# Design review of a minibinder against RnfH

The starting design is a 63-residue helical minibinder that lays its second and third helices across the strands and neighboring loops of protein RnfH from Hahella chejuensis.

Target sequence: MDKLKIQVEVAYALPEQQKIIPLAVVEGTTAYEAVQMSGITHFFPQIELDSAKMGIFGKSIPEPKSHALREGDRVEIYRPLKIDPKQARLNRAKKG

Starting binder: SEEERVVRLFMKRLKKNFPGLSDEIIRKAARGGYEYYKNFGVSLKRALSFARFILREYLRDLQ

The two are predicted to dock like this:
């Protein structure tokens, strides 16, 4: 019996260095699982998978561990922000 | 050369979406897209899409 495979990509980019890895995964594979399977963290050990923010073509995924991929998806691993978004928002609020 | 033509094509498209970035930054992203196309045989459309991702990540550092 043939297992259904889909073609996906996993990408990470720094200003001086970027990588994209195409791979085939079984239908139902999550974004988190695809990142693990790609081996991209071996090229970029600074990626912390358990806290990494991810998206599909610029659209953020709230839960990469449960987000099943579709044919042709690119999982984009976003660099961590140095500035806490909650703290930045509070700094702008005058009455806070 | 094919590389120069593709990179120039990518830069034309990328400048429309990222008008505030220098030619040097846009060119680096365009080359990244061309390398993906060349090394893995993906479509030019997919390669350009990867170049856009590179620039979006670059912009995330600008506040």
């Amino acid at each position: 019996m043939d297992k259904l495979k889909i073609q996906v990509e996993v990408a990470y980019a720094l200003p001086e260095q970027q990588k994209i890895i195409p791979l085939a995964v079984v239908e139902g594979t999550t974004a988190y699982e695809a990142v693990q399977m790609s081996g991209i963290t071996h090229f970029f050990p600074q990626i912390e998978l358990d806290s990494a923010k991810m998206g599909i073509f610029g659209k953020s995924i709230p839960e990469p561990k449960s987000h099943a991929l579709r044919e042709g998806d690119r999982v984009e691993i976003y660099r961590p922000l140095k500035i806490d978004p909650k703290q930045a928002r509070l700094n702008r609020a005058k009455k806070g | 050369s094919e590389e120069e033509r593709v990179v120039r094509l990518f830069m034309k498209r990328l400048k429309k979406n990222f008008p505030g970035l220098s030619d040097e930054i846009i060119r680096k992203a365009a080359r990244g897209g061309y390398e993906y196309y060349k090394n893995f045989g993906v479509s030019l459309k997919r390669a350009l899409s990867f170049a856009r991702f590179i620039l979006r990540e670059y912009l995330r550092d600008l506040q």

The binder's Tyr36, Phe40, Phe50 and Phe53 cover a patch that includes target Ala11, Ala13, Ile20, Pro22 and Tyr78. Around it, binder Lys28, Arg46 and Asp61 form salt bridges with target Glu16, Glu9 and Arg79, respectively. All structures and binding effects here are computed estimates, untested by experiment. Each trial edits the best binder so far, called the parent sequence.

Trial 1. G32A, I54K and R60K change two residues beside target Gln18 and an arginine bonded to the backbone of target Arg79. Predicted affinity is far higher, and all three edits are kept. Binder Lys54 hydrogen-bonds to target Gln18 and the Leu14 and Pro15 backbone, while binder Lys60 retains the backbone bond and lies against target Arg79 and Leu81. Lysine at 54 plausibly satisfies oxygens that isoleucine cannot, though no edit is isolated.

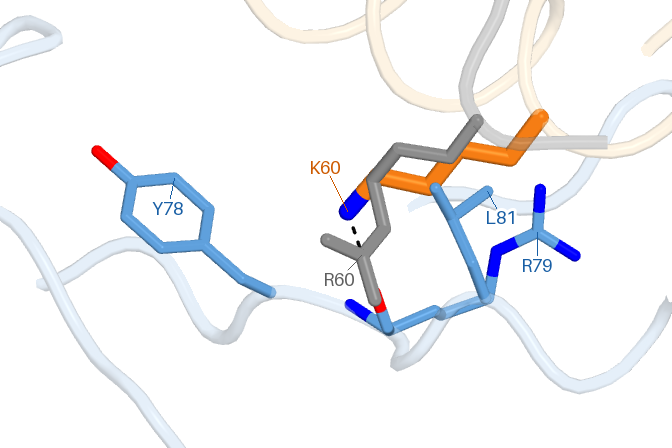
R60K near target Tyr78, Arg79 and Leu81, with the old binder overlaid on the new pose (old side chain gray, new orange, target blue). Here and below, any dashes link polar atoms that lie close in one sampled model; the description keeps to bonds found in a majority of the models.

Trial 2. G20D and L62W alter a loop glycine with no lasting target contact and a leucine that grazes target Arg92. The variant ranks lower and is dropped. Binder Asp20 finds no partner, and Trp62 only brushes target Ile83. Contacts lost elsewhere, with target Ala13, Pro15 and Leu81, may outweigh those gained.

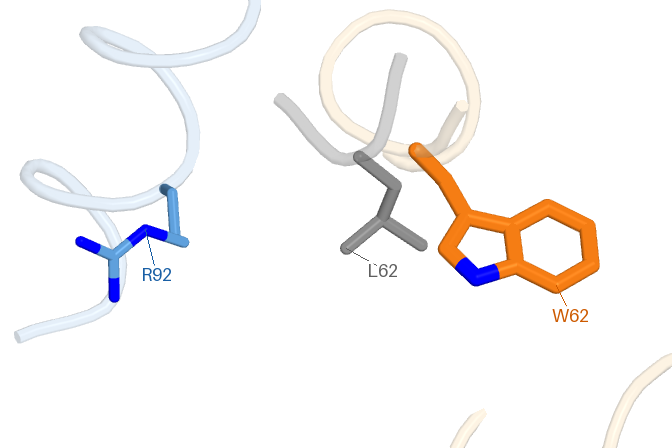
L62W beside target Arg92.

Trial 3. K54I and E57Q replace the lysine bonded to target Leu14, Pro15 and Gln18 and the glutamate paired with target Arg79. The design is predicted to bind far more weakly, so the parent sequence stands. The binder shifts, and both positions lose their hydrogen bonds, with 57 also losing its salt bridge. Removing two polar anchors together is the likely cause.

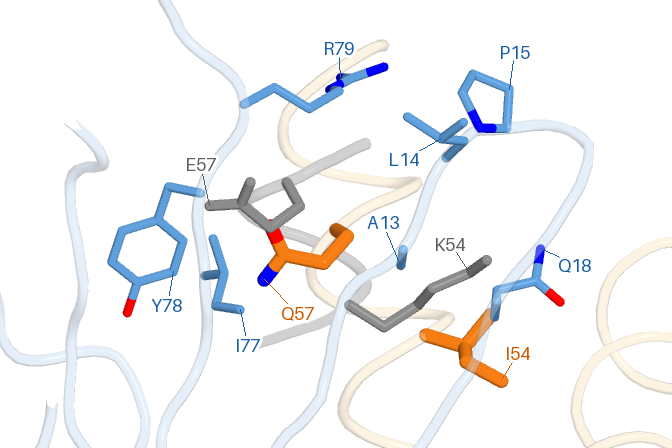
K54I and E57Q with target Leu14, Pro15, Gln18 and Arg79.

Trial 4. L14A, F40M, S49D and L62W change, in order, a leucine off the interface, a ring against target Ile20 and Pro22, a serine bonded to target Arg74, and the leucine near target Arg92. Predicted affinity increases slightly, and all four carry forward. Binder Met40 covers the same patch, Trp62 stays peripheral, and Asp49 forms a salt bridge with target Arg74. Repulsion from nearby target Glu76 may limit that gain.

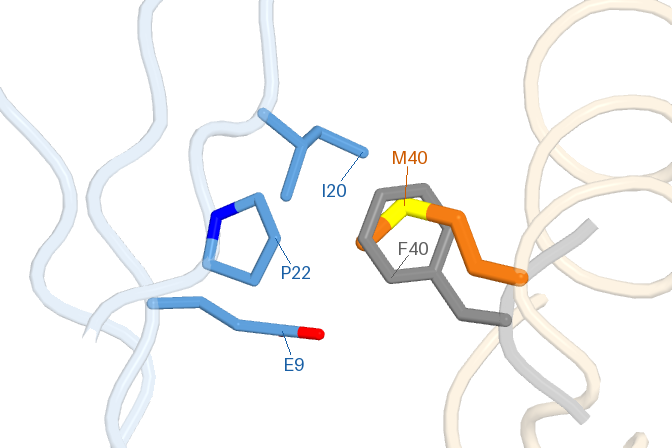
F40M beside target Glu9, Ile20 and Pro22.

Trial 5. A32P and K60R replace an alanine skimming target Gln18 and the lysine along target Arg79 and Leu81. The pair is expected to hurt greatly and is discarded. Binder Arg60 keeps the lysine's contacts and adds target Tyr78, so the local contacts do not explain the result. Proline, lacking a backbone amide hydrogen, may strain the second helix.

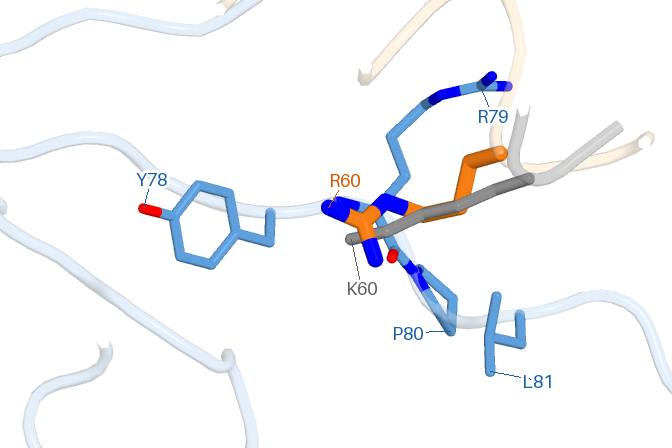
K60R with target Tyr78, Arg79, Pro80 and Leu81.

Trial 6. K28Y and V42K change the lysine paired with target Glu16 and a loop valine at the edge of target Glu9. Predicted affinity decreases sharply, and neither edit stays. Binder Tyr28 bonds only to the backbone of target Glu16, Lys42 gains nothing, and the binder moves, separating its Tyr36 from target Glu9. The lost salt bridge may have helped position the second helix.

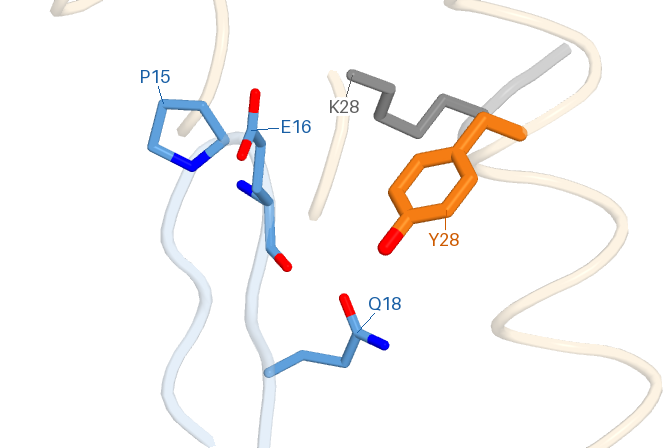
K28Y near target Pro15, Glu16 and Gln18.

Trial 7. E24R, K38R and Y58I alter two residues outside the interface and a tyrosine resting on target Pro15. Predicted affinity is essentially unchanged, and the parent sequence is retained. Neither arginine engages the target, and binder Ile58 still meets target Pro15, suggesting that this contact does not require a ring.

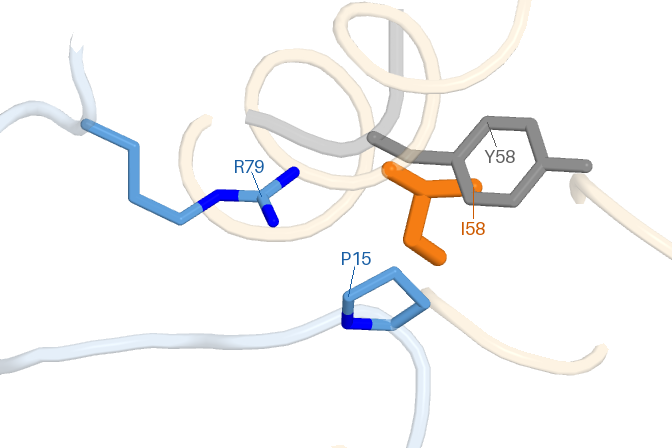
Y58I with target Pro15 and Arg79.

Trial 8. D49S, K54I, Y58T and W62L replace the partner of target Arg74, the lysine bonded around target Pro15, the tyrosine against that proline, and a tryptophan grazing target Ala88 and Arg92. This combination ranks lower and is set aside. Position 49 trades its salt bridge for a hydrogen bond, and 54 keeps only packing contacts. New contacts with the target's C-terminal end, including Asn91 and Lys94, apparently fail to compensate.

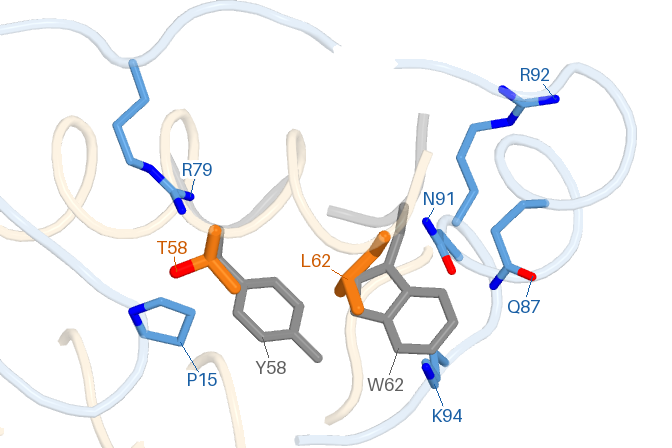
W62L and Y58T with target Pro15, Asn91, Arg92 and Lys94.

Trial 9. E57N and W62L change the glutamate against target Tyr78 and Arg79 and the peripheral tryptophan. Predicted affinity is much lower, so both are dropped. Binder Asn57 bonds to the target backbone at Ala13, Ile77 and Arg79, while binder Leu62 makes no lasting contact. Salt bridges from binder 57, 49 and 28 disappear, and neutral hydrogen bonds seem a poor substitute.

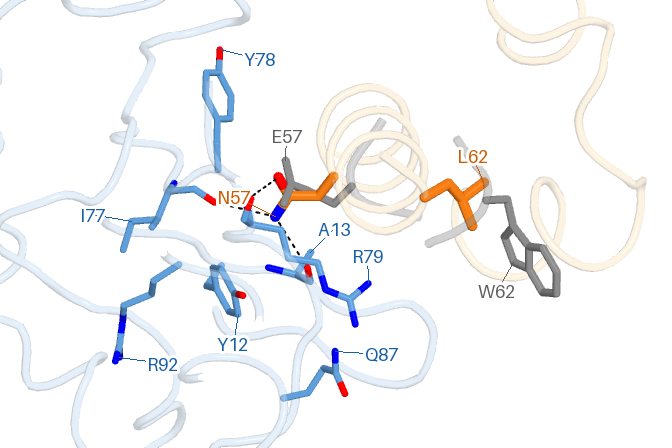
E57N and W62L with target Ala13, Ile77, Arg79 and Arg92.

Trial 10. E4R and E24R reverse the charges of two helical residues, neither in steady contact with the target. The edits are expected to help, and both join the parent sequence. The arginines also stay clear of the target, so direct contacts offer no explanation. An effect on overall charge or the binder's own fold is possible.

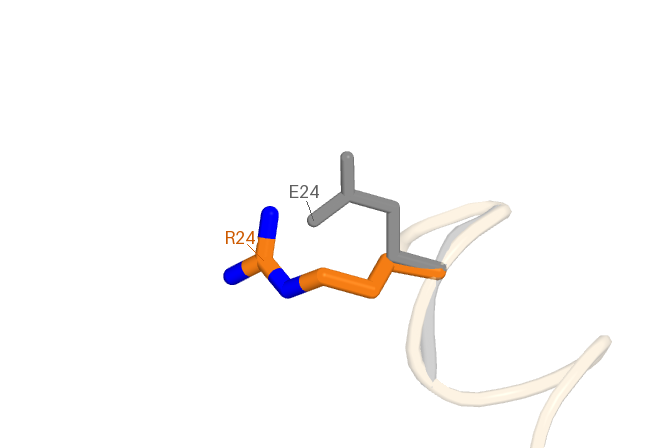
E24R, with no target residue near enough to draw.

Trial 11. R46E, D49S, F53M and K60R replace the partners of target Glu9 and Arg74, the ring over target Ala11 to Ala13, and the lysine along target Arg79 and Leu81. The variant ranks far lower and is rejected. It has no reliable modeled placement, so new contacts cannot be read. An acid facing target Glu9 and the loss of a central ring are both plausible causes.

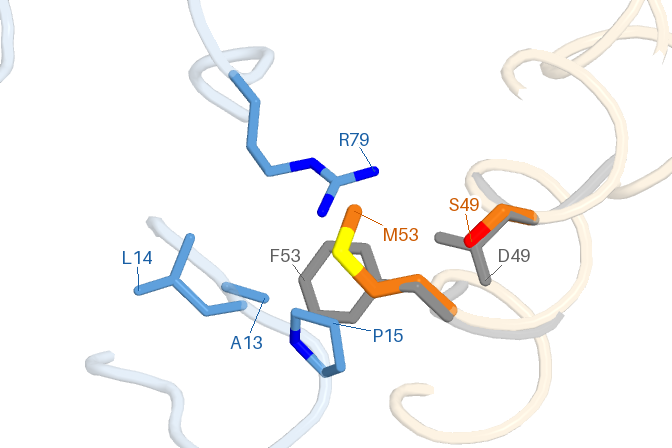
F53M and D49S with target Ala13, Leu14, Pro15 and Arg79, the old binder overlaid on the new pose.

Trial 12. M40L and F50M change the methionine on target Ile20 and Pro22 and the phenylalanine against target Gln18, Ile20 and Arg74. The result is predicted to bind much more weakly and is not kept. Both new side chains touch the same residues as before, leaving the size of the loss unexplained. Flexible methionine may fill the space less well than a flat ring.

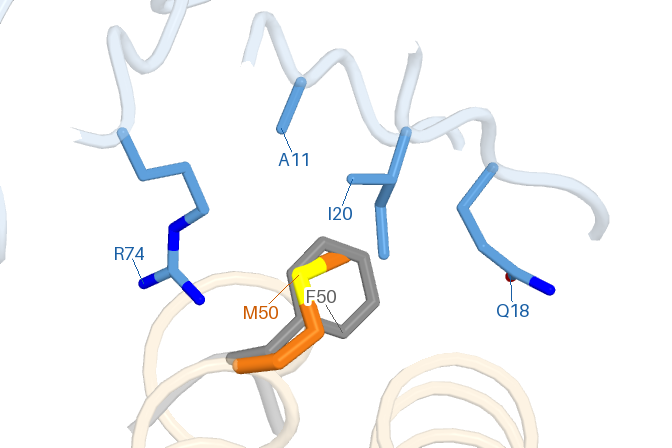
F50M among target Ala11, Gln18, Ile20 and Arg74.

Trial 13. D49S and K60R restore the starting residues at the contacts with target Arg74 and with target Arg79, Leu81 and Lys82. Predicted affinity decreases greatly, and the parent sequence holds. Binder Ser49 hydrogen-bonds to target Arg74 without pairing its charge, and binder Arg60 retains only the bond to target Arg79. Either loss could matter, since arginine kept its packing in trial 5 and that design also ranked far lower.

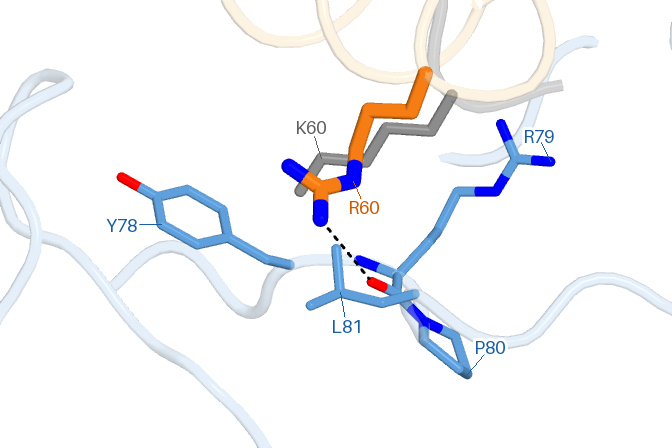
K60R alongside target Tyr78 through Leu81.

Trial 14. A32P, K54I, Y58I and W62L alter three residues gathered around target Pro15 and Gln18, plus the tryptophan, which now rests on target Pro85. Together they are expected to hurt badly, and none is retained. Binder Ile54 loses the lysine's hydrogen bonds and Leu62 leaves the target, while Pro32 and Ile58 keep their contacts. The missing bonds and a proline within a helix are the likeliest liabilities.

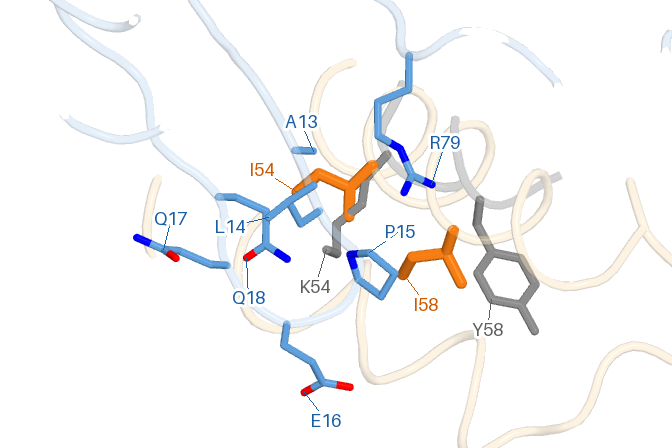
K54I and Y58I beside target Ala13 through Gln18.

Trial 15. R46Y and K60Y replace the arginine touching target Glu9, Phe57 and Gly72 and the lysine along target Arg79 and Leu81. Predicted affinity is far lower, and the edits are discarded. The binder's placement becomes uncertain. Tyrosine cannot reproduce the salt bridge with target Glu9, and rigid rings may suit neither site.

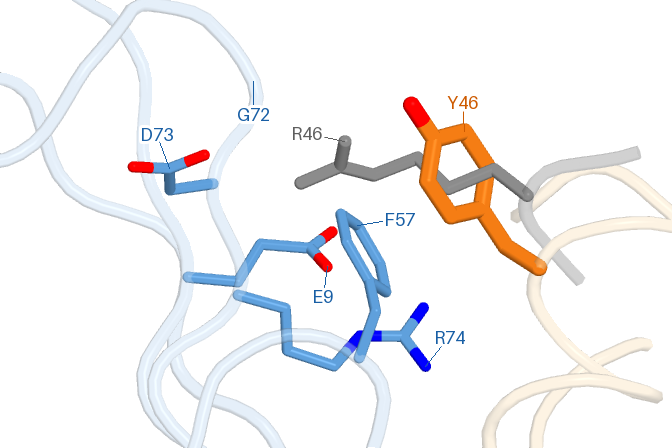
R46Y with target Glu9, Phe57, Gly72 and Arg74.

Trial 16. D49S and F50I change the aspartate paired with target Arg74 and the ring spanning target Gln18, Ile20 and Arg74. The design ranks much lower and is dropped. Binder Ser49 offers only hydrogen bonds, Ile50 no longer reaches target Gln18, and binder Tyr36 loses some contact with target Glu9 and Arg74. The shorter, branched residue and the missing charge probably loosen this cluster.

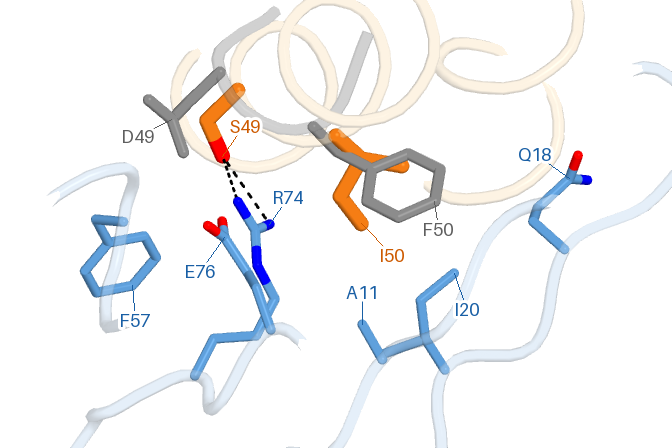
F50I and D49S with target Gln18, Ile20, Arg74 and Glu76.

Trial 17. K28R, Y36R, F50E and E57Y replace the partners of target Glu16 and Arg79 and both rings on target Ile20. The variant is predicted to bind far more weakly, leaving the parent sequence in place. No dependable arrangement of the complex emerges. Placing charges over a hydrophobic patch is likely costly, as is removing the acid at 57.

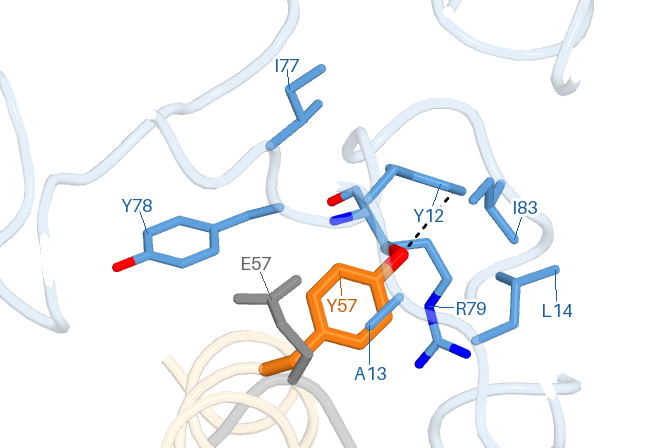
E57Y near target Ala13, Tyr78 and Arg79.

Trial 18. R46D, F53Y and K54I change the partner of target Glu9, the ring over target Ala11 to Ala13, and the lysine bonded to target Leu14, Pro15 and Gln18. Predicted affinity decreases steeply, and the edits are rejected. Binder Tyr53 adds hydrogen bonds to the target backbone, but the salt bridges from binder 28, 46 and 49 vanish along with the hydrogen bonds from 54. Those losses probably dominate, so the tyrosine's own effect is unknown.

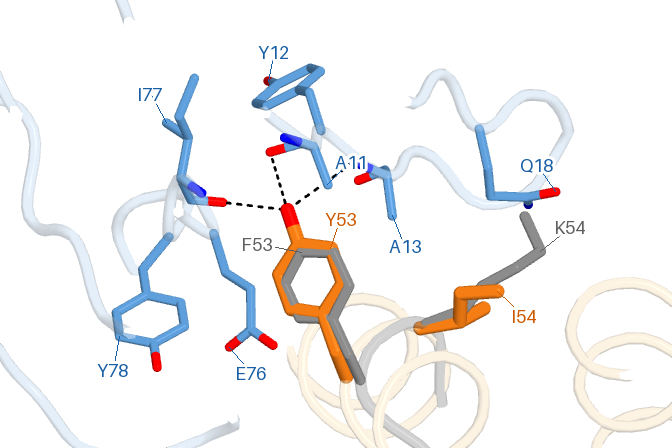
F53Y and K54I with target Ala11, Ala13, Gln18 and Ile77.

The best design overall comes from trial 10 and carries E4R, L14A, E24R, G32A, F40M, S49D, I54K, R60K and L62W. It ranks far higher than the start, and its interface is modeled with confidence.

Final binder: SEERRVVRLFMKRAKKNFPGLSDRIIRKAARAGYEYYKNMGVSLKRALDFARFKLREYLKDWQ

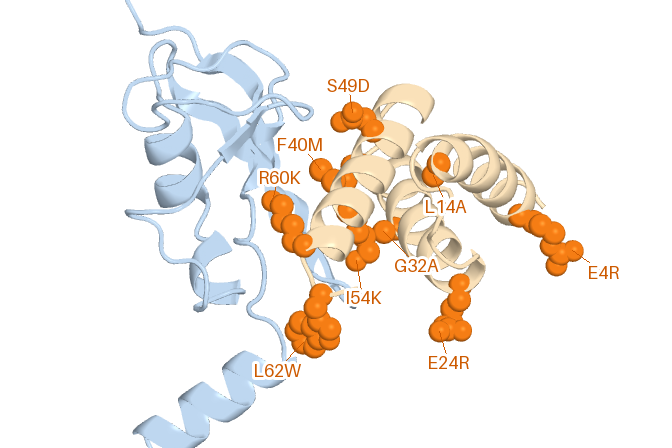
The final complex, with the target pale blue, the binder pale orange and side chains that differ from the start as orange spheres.

For this target, the predictions favor an aromatic center surrounded by matched charges. Binder Tyr36, Phe50 and Phe53, flanked by Met40, cover the target's strands around Ala11, Ile20 and Tyr78. Basic residues at binder 28 and 46 meet target Glu16 and Glu9, an acid at 49 meets target Arg74, and acids at 57 and 61 meet target Arg79. Lysine is favored at binder 54, where it donates hydrogen bonds to the target backbone, and at 60, where it lies along target Arg79 and Leu81. Binder 58 appears to tolerate a nonaromatic hydrophobic residue, and arginines at 4 and 24 are favored together without steady target contact.

The predictions disfavor neutralizing or reversing the interface charges, replacing the central rings with aliphatic or charged residues, isoleucine at 54, and proline in the second helix. Because every trial combines edits, these preferences are inferences, best supported where they recur, as at binder 49, 50, 54 and 60.